Student: The target is a TPR repeat-containing protein from Brachyspira: MNNSIDNIKDMFHQADKLFQNKNYSEAKDIYLSILDISKDKYDNIKCFAQIAECSFHKKDFDNTLLYYNKSFDLEAIPDNILRLINICFTLKHFDLTLHYIKLLIETIKKLEHQYNNSSVFLPYYEEAVSFLRILSDNLGNNEAKDYLEKIEK

The starting nanobody is: QGQLVESGGGLVQPGGSLRLSCADAGDNFSRSLIAWYRQAPGKERELVARIFSFGLTGYADFVKGRFTISRDNAKSTLYLQMNSLKPEDTAMYYCARLLDWPDEPPYFYWGQGTRVTVSA

Modelled complex:
């Protein structure tokens, strides 16, 4: 039992090292193996996010999006949402950028209520608003403009 | 808690450079929002720079392109390259880990600080 937990941690270490060395296919294979054996929700959230990142570095946006959404289906973590916002924006997928901006702001509101602590999440909110202003003001997206006015009142 | 260790501070002349380091022994460094703060005598602690886990950075207005924040997730180390230093940069510099998901509750974790003195 303790060996199984130690094995999963060793597998993460191995996969993360492969990822850092840009061995994305090998890293992905190990993350998939962890998904097969781990019952821990947060292990699975991380594995899906890392598989999405492997796909991103192989220029496979469809799988990038698919695996980030699988991660969000378990639990949308602000850092992972913001990363996907940045990817979508960089690749000029602006409708998706706006979609994930809304998800990030909604997620922050839930977490601030849950933890009764808004200051920890402020950096994520500031970045979401920064992207939203670019979509609204610089790119002329009317839905982004309407949403920005709504949250700023 | 108290797992952050800053280094690289010292005495430097105006216009000089320093490179600050912050080592973090925590398991979640690669997933954390990490920042440098500073506190000059008689002043409040203020944000200098921050970096998200995936490399997106932000700087306080007073930095004006003189400092560069970076992170090495493999070494669990945060850096601040400080160039064109001015006497007003004299302060105790702290690194902080702002969010450790899925830690509960989400807190700021602070190091002990490293002193930077830009002297005449």
């Amino acid at each position: 039992m303790n060996n199984s937990i130690d094995n999963i941690k060793d597998m993460f270490h191995q996969a993360d090292k492969l990822f850092q060395n840009k061995n994305y296919s090998e890293a992905k294979d190990i993350y998939l193996s962890i998904l097969d054996i781990s019952k821990d929700k947060y292990d699975n959230i991380k594995c899906f996010a890392q598989i999405a990142e492997c796909s991103f570095h192989k220029k496979d946006f469809d799988n990038t999006l698919l695996y980030y959404n699988k991660s969000f289906d378990l639990e949308a973590i602000p850092d992972n949402i913001l990363r996907l916002i940045n990817i979508c924006f960089t690749l000029k997928h602006f409708d998706l950028t706006l979609h994930y901006i809304k998800l990030l702001i909604e997620t922050i509101k839930k977490l601030e209520h849950q933890y009764n602590n808004s200051s920890v999440f402020l950096p994520y909110y500031e970045e979401a608003v920064s992207f939203l202003r670019i979509l609204s003001d610089n790119l002329g997206n009317n839905e982004a403009k309407d949403y920005l006015e709504k949250i700023e009142k | 808690q108290g797992q952050l260790v800053e280094s690289g501070g010292g005495l430097v002349q105006p216009g000089g450079s320093l490179r600050l380091s912050c080592a973090d022994a925590g398991d979640n460094f690669s997933r954390s929002l990490i920042a440098w703060y500073r506190q000059a005598p008689g002043k409040e602690r203020e944000l200098v720079a921050r970096i998200f886990s995936f490399g997106l950075t932000g700087y306080a207005d007073f930095v004006k392109g003189r400092f560069t924040i970076s992170r090495d997730n493999a070494k669990s180390t945060l850096y601040l390259q400080m160039n064109s230093l001015k006497p007003e940069d004299t302060a105790m510099y702290y690194c902080a880990r702002l969010l450790d998901w899925p830690d509960e509750p989400p807190y700021f974790y602070w190091g002990q600080g490293t002193r930077v003195t830009v002297s005449a």

All structures and binding effects here are predicted by computation rather than measured in a laboratory.

What does P102->G do in the binder's CDR3?

Tutor: The variant is inferior by the score, so the starting design remains the parent, the best design so far. Proline rests against target Y42, whereas glycine finds no lasting contact. The hydrogen bond from binder S53 to target D79 also disappears.

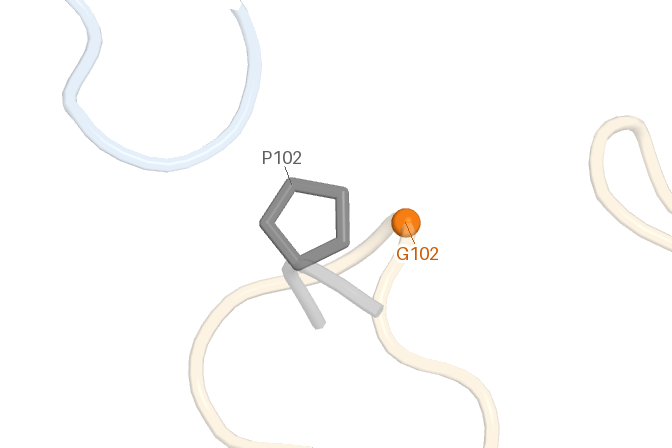
P102->G, with the old binder laid onto the new pose, is drawn with old in gray and new in orange, while target residues, blue in close-ups, are too distant to appear. Dashes in these pictures mark polar contacts in a single prediction; the description keeps to bonds found in a majority of the models.

Student: What about F52->W in CDR2?

Tutor: It is far inferior by the score. F52 sits against target L82, P123, Y124 and E127, but with tryptophan the binder cannot be placed reliably. The larger ring probably overfills this mostly nonpolar patch.

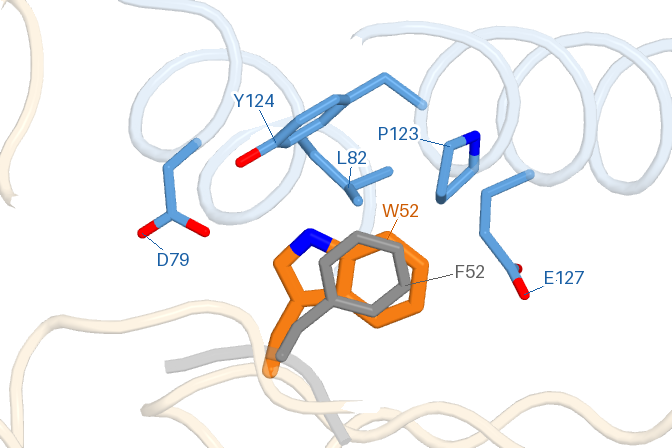
F52->W is shown with target D79, L82, P123, Y124 and E127.

Student: And L33->V + F52->L?

Tutor: By the score, this pair is far inferior to the parent. L33, in CDR1, shares target P123 and Y124 with binder F52, and the variant has no dependable pose. Shrinking both may leave a gap, though their effects cannot be separated.

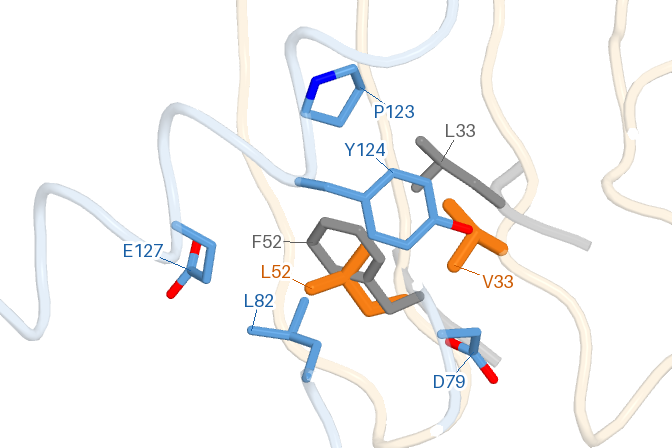
L33->V + F52->L appears beside target D79, L82, P123, Y124 and E127.

Student: How does R50->V fare?

Tutor: It too is far inferior by the score. This CDR2 arginine lies against target P123 and forms a salt bridge with E127. Valine has neither the reach nor the charge, which may be why the binder's placement becomes uncertain.

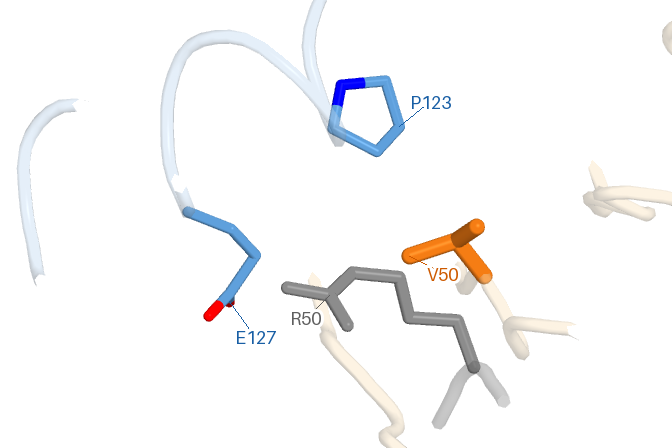
R50->V is shown with target P123 and E127.

Student: What happens with S53->G?

Tutor: The score marks it far inferior. In the parent, this CDR2 serine hydrogen-bonds to target D79; the variant yields no trustworthy complex. Glycine removes the hydroxyl and may also loosen the loop.

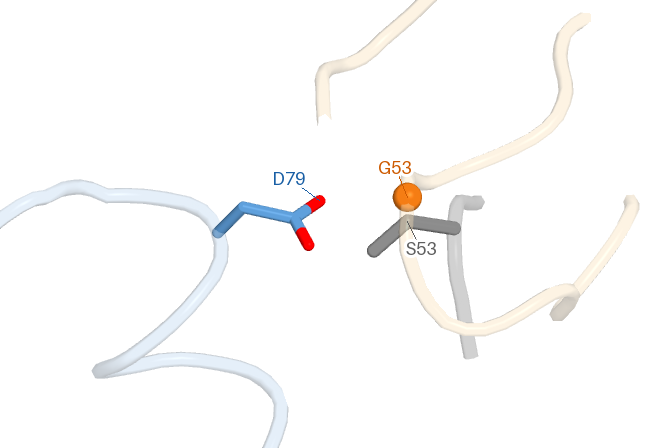
S53->G appears beside target D79.

Student: And D100->L in CDR3?

Tutor: This variant is superior by the score and becomes the parent. Aspartate has no stable partner, while leucine reaches target F121. A nonpolar side chain plausibly suits that aromatic ring better than a charge does, even though binder L99 loses contact with target Y124.

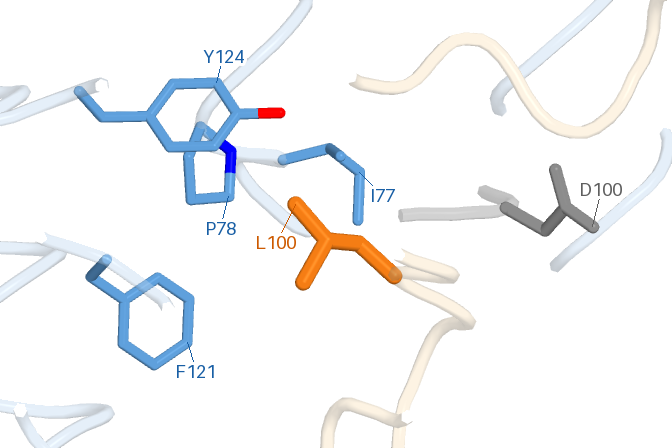
D100->L is shown with target I77, P78, F121 and Y124, the old binder laid onto the new pose.

Student: What does P102->G do on this parent?

Tutor: Now it is superior by the score, and it is kept. Proline's packing against target Y42 and I45 gives way to a backbone hydrogen bond to Y42. Binder W101 leaves Y42 and gains target I45 and K46, while binder S53 again loses its bond to D79.

Glycine offers flexibility and a backbone NH that proline lacks. The two backgrounds differ only at position 100, so L100 may position the loop to use these features. An edit's value can depend on its neighbours.

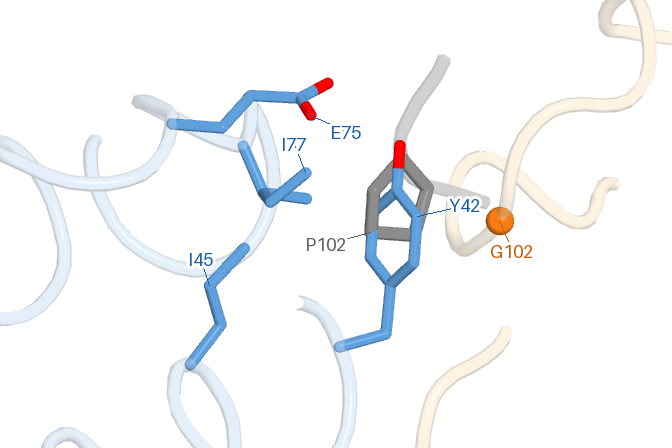
P102->G appears with target Y42, I45, E75 and I77.

Student: How about G58->S in CDR2?

Tutor: By the score it is superior, and it carries forward. Glycine makes no persistent contact, but serine hydrogen-bonds to target E127, its hydroxyl probably making a good partner for the carboxylate. Binder L56 also gains target L82, while binder R50 stops packing against E127.

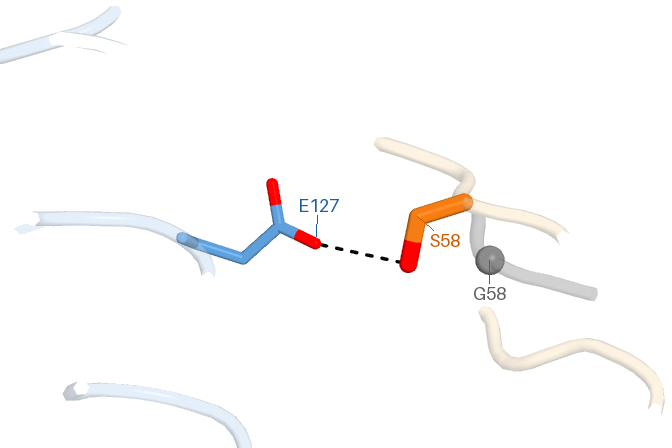
G58->S is shown with target E127.

Student: What comes of S53->D?

Tutor: The result is far inferior by the score. Serine by now only grazes target D79, and aspartate holds no contact. Repulsion between the two acids is a plausible cause.

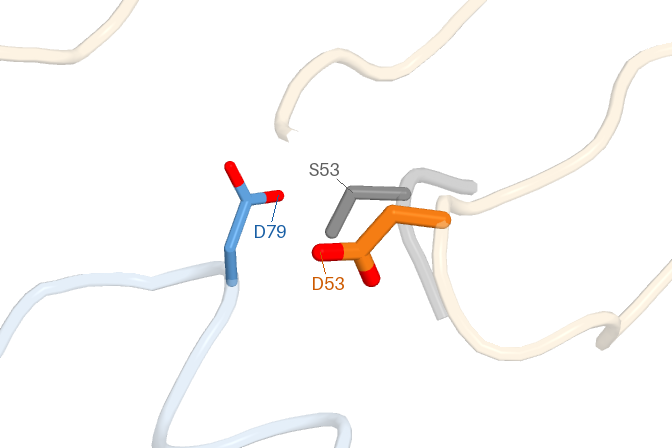
S53->D appears beside target D79.

Student: And W101->Y in CDR3?

Tutor: It is about level by the score, so the parent keeps W101. Tryptophan lies against target I45, K46, I77 and N80. Tyrosine retains the packing on I45, K46 and I77, adds Y42 and hydrogen-bonds to N80. Either ring seems able to cover this surface, and the new contacts bring no clear advantage.

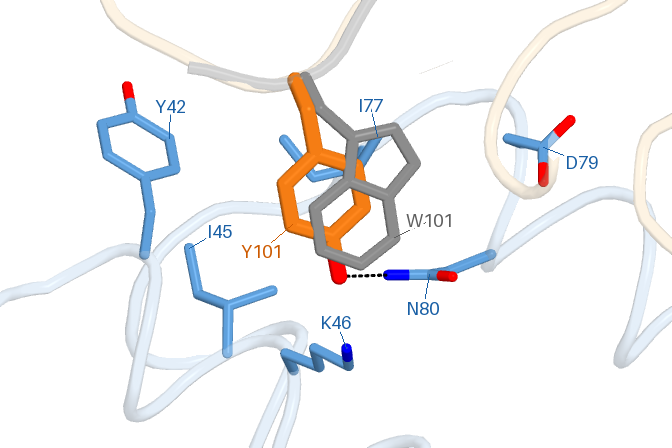
W101->Y is shown with target Y42, I45, K46, I77, D79 and N80.

Student: What about F52->I + P105->V?

Tutor: That combination is far inferior by the score. In the parent, F52 covers its patch around target P123 and Y124, and P105 in CDR3 touches target Y115. The variant has no reliable pose. Losing the flat ring, the proline's rigidity or both could be responsible.

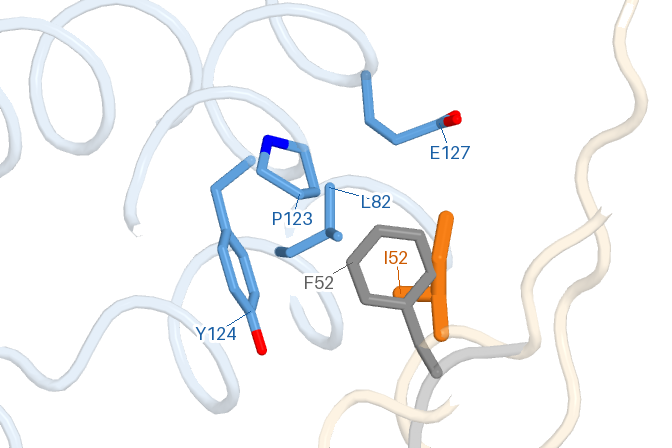
F52->I is shown with target L82, P123, Y124 and E127, the variant laid onto the parent's pose.

Student: How does F54->L compare?

Tutor: It is far inferior by the score. This CDR2 phenylalanine spans target L82, R83 and N86, and with leucine the binder's position is uncertain. The helix there seems to need a broad ring, beyond mere hydrophobicity.

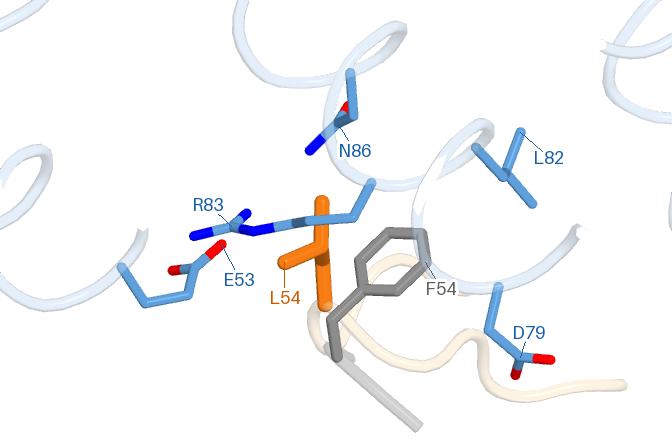
F54->L, laid onto the parent's pose, appears with target E53, D79, L82, R83 and N86.

Student: And L98->I + L99->D in CDR3?

Tutor: Together they are superior by the score, and both join the parent. Isoleucine touches target V120 just as leucine does, and position 99 has no settled contact before or after. Binder W101 loses target N80. These contacts do not explain the gain, and neither edit can take the credit alone.

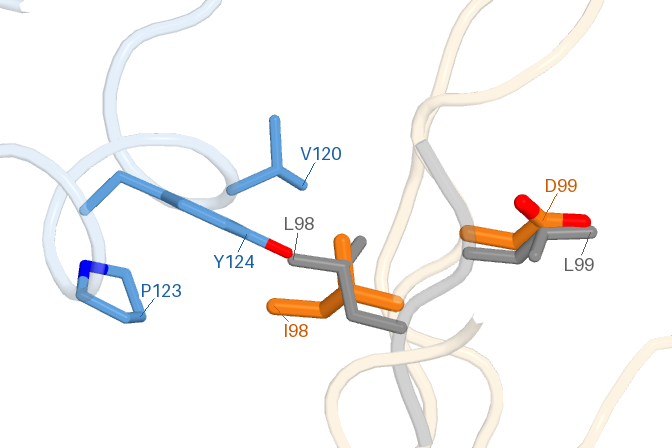
L98->I + L99->D is shown with target V120, P123 and Y124.

Student: What does S53->D do in this background?

Tutor: Again it is far inferior by the score. Serine just brushes target D79, and with aspartate the complex can no longer be modelled with confidence. That fits the same proposed repulsion.

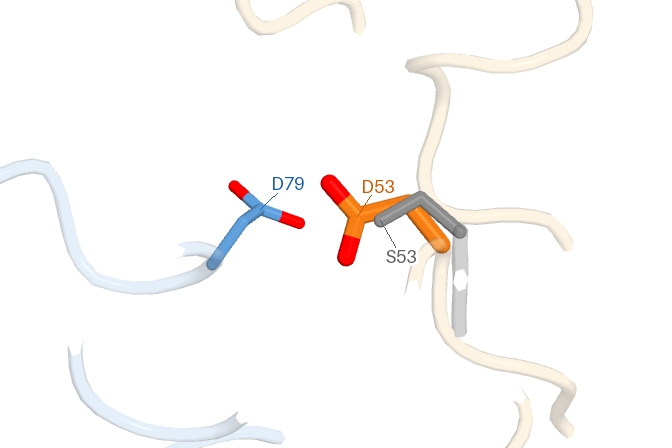
S53->D, laid onto the parent's pose, appears beside target D79.

Student: What about L100->P?

Tutor: The score rates it far inferior. Leucine contacts target P78, F121 and Y124, and proline gives up P78. Binder W101 loses target I45 and K46, and binder G102 loses its bond to target Y42. Binder R31 also comes near the like-charged target K46. Proline's constrained backbone probably reshapes CDR3, disturbing its neighbours.

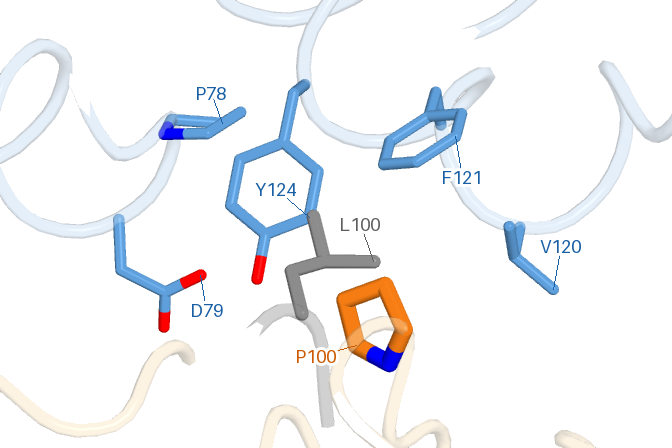
L100->P is shown with target P78, D79, V120, F121 and Y124.

Student: And Y107->P in CDR3?

Tutor: This variant is inferior by the score, so the parent stands. Both residues only skim target V120. Binder L100 gains contact with V120, and binder D103 gains a backbone hydrogen bond to target Y115, so the contacts leave the decline unexplained.

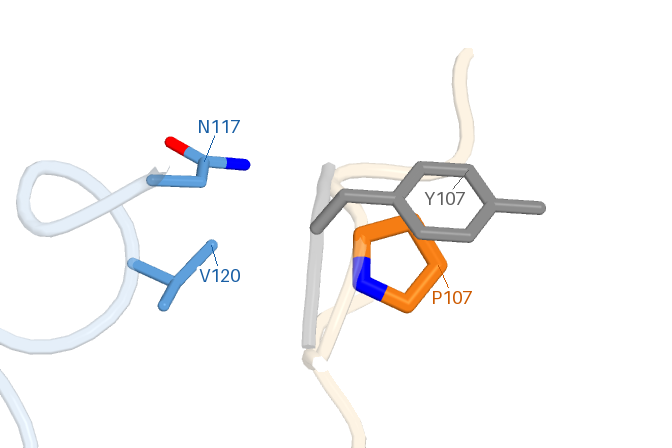
Y107->P appears with target N117 and V120.

Student: Which design is best overall?

Tutor: The one carrying G58->S + L98->I + L99->D + D100->L + P102->G. It is far superior to the start by the score, and its interface is predicted with confidence.

Its sequence is: QGQLVESGGGLVQPGGSLRLSCADAGDNFSRSLIAWYRQAPGKERELVARIFSFGLTSYADFVKGRFTISRDNAKSTLYLQMNSLKPEDTAMYYCARIDLWGDEPPYFYWGQGTRVTVSA

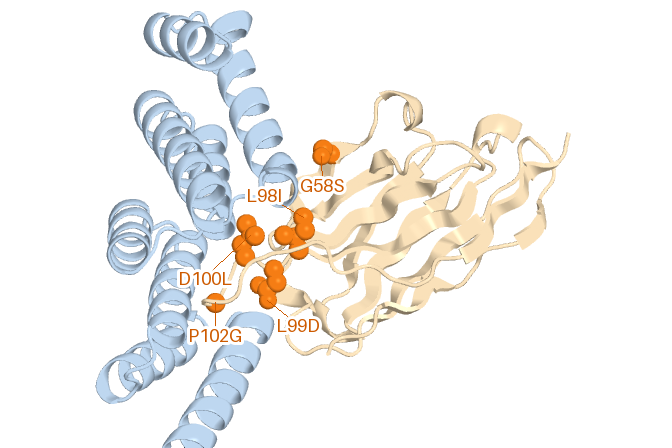
The whole final complex shows the target in pale blue, the binder in pale orange and the side chains that differ from the start as orange spheres.

Student: What does this target want from a binder?

Tutor: The predictions favor phenylalanine at binder positions 52 and 54. F52 joins L33 over target P123 and Y124, while F54 covers target L82, R83 and N86, with binder L56 alongside. The target's acidic residues suit positive charge and hydrogen-bond donors: binder R50 pairs with E126 and E127, and binder S58 bonds to E127.

In CDR3, they favor leucine at 100 against target P78, F121 and Y124, and tryptophan or tyrosine at 101 against target I45, K46 and I77. Once L100 is present, glycine at 102 is preferred, bonding to target Y42 as binder D103 does. Binder I98, P105, P106 and F108 cover the target's Y115 to F121 stretch, with I98 supported only as a pair with D99.

The predictions argue against enlarging F52, trading the CDR2 rings for aliphatic side chains, or replacing R50 with valine. They also disfavor proline at 100 or 107, and glycine or aspartate at 53, where serine is the better neighbour for target D79.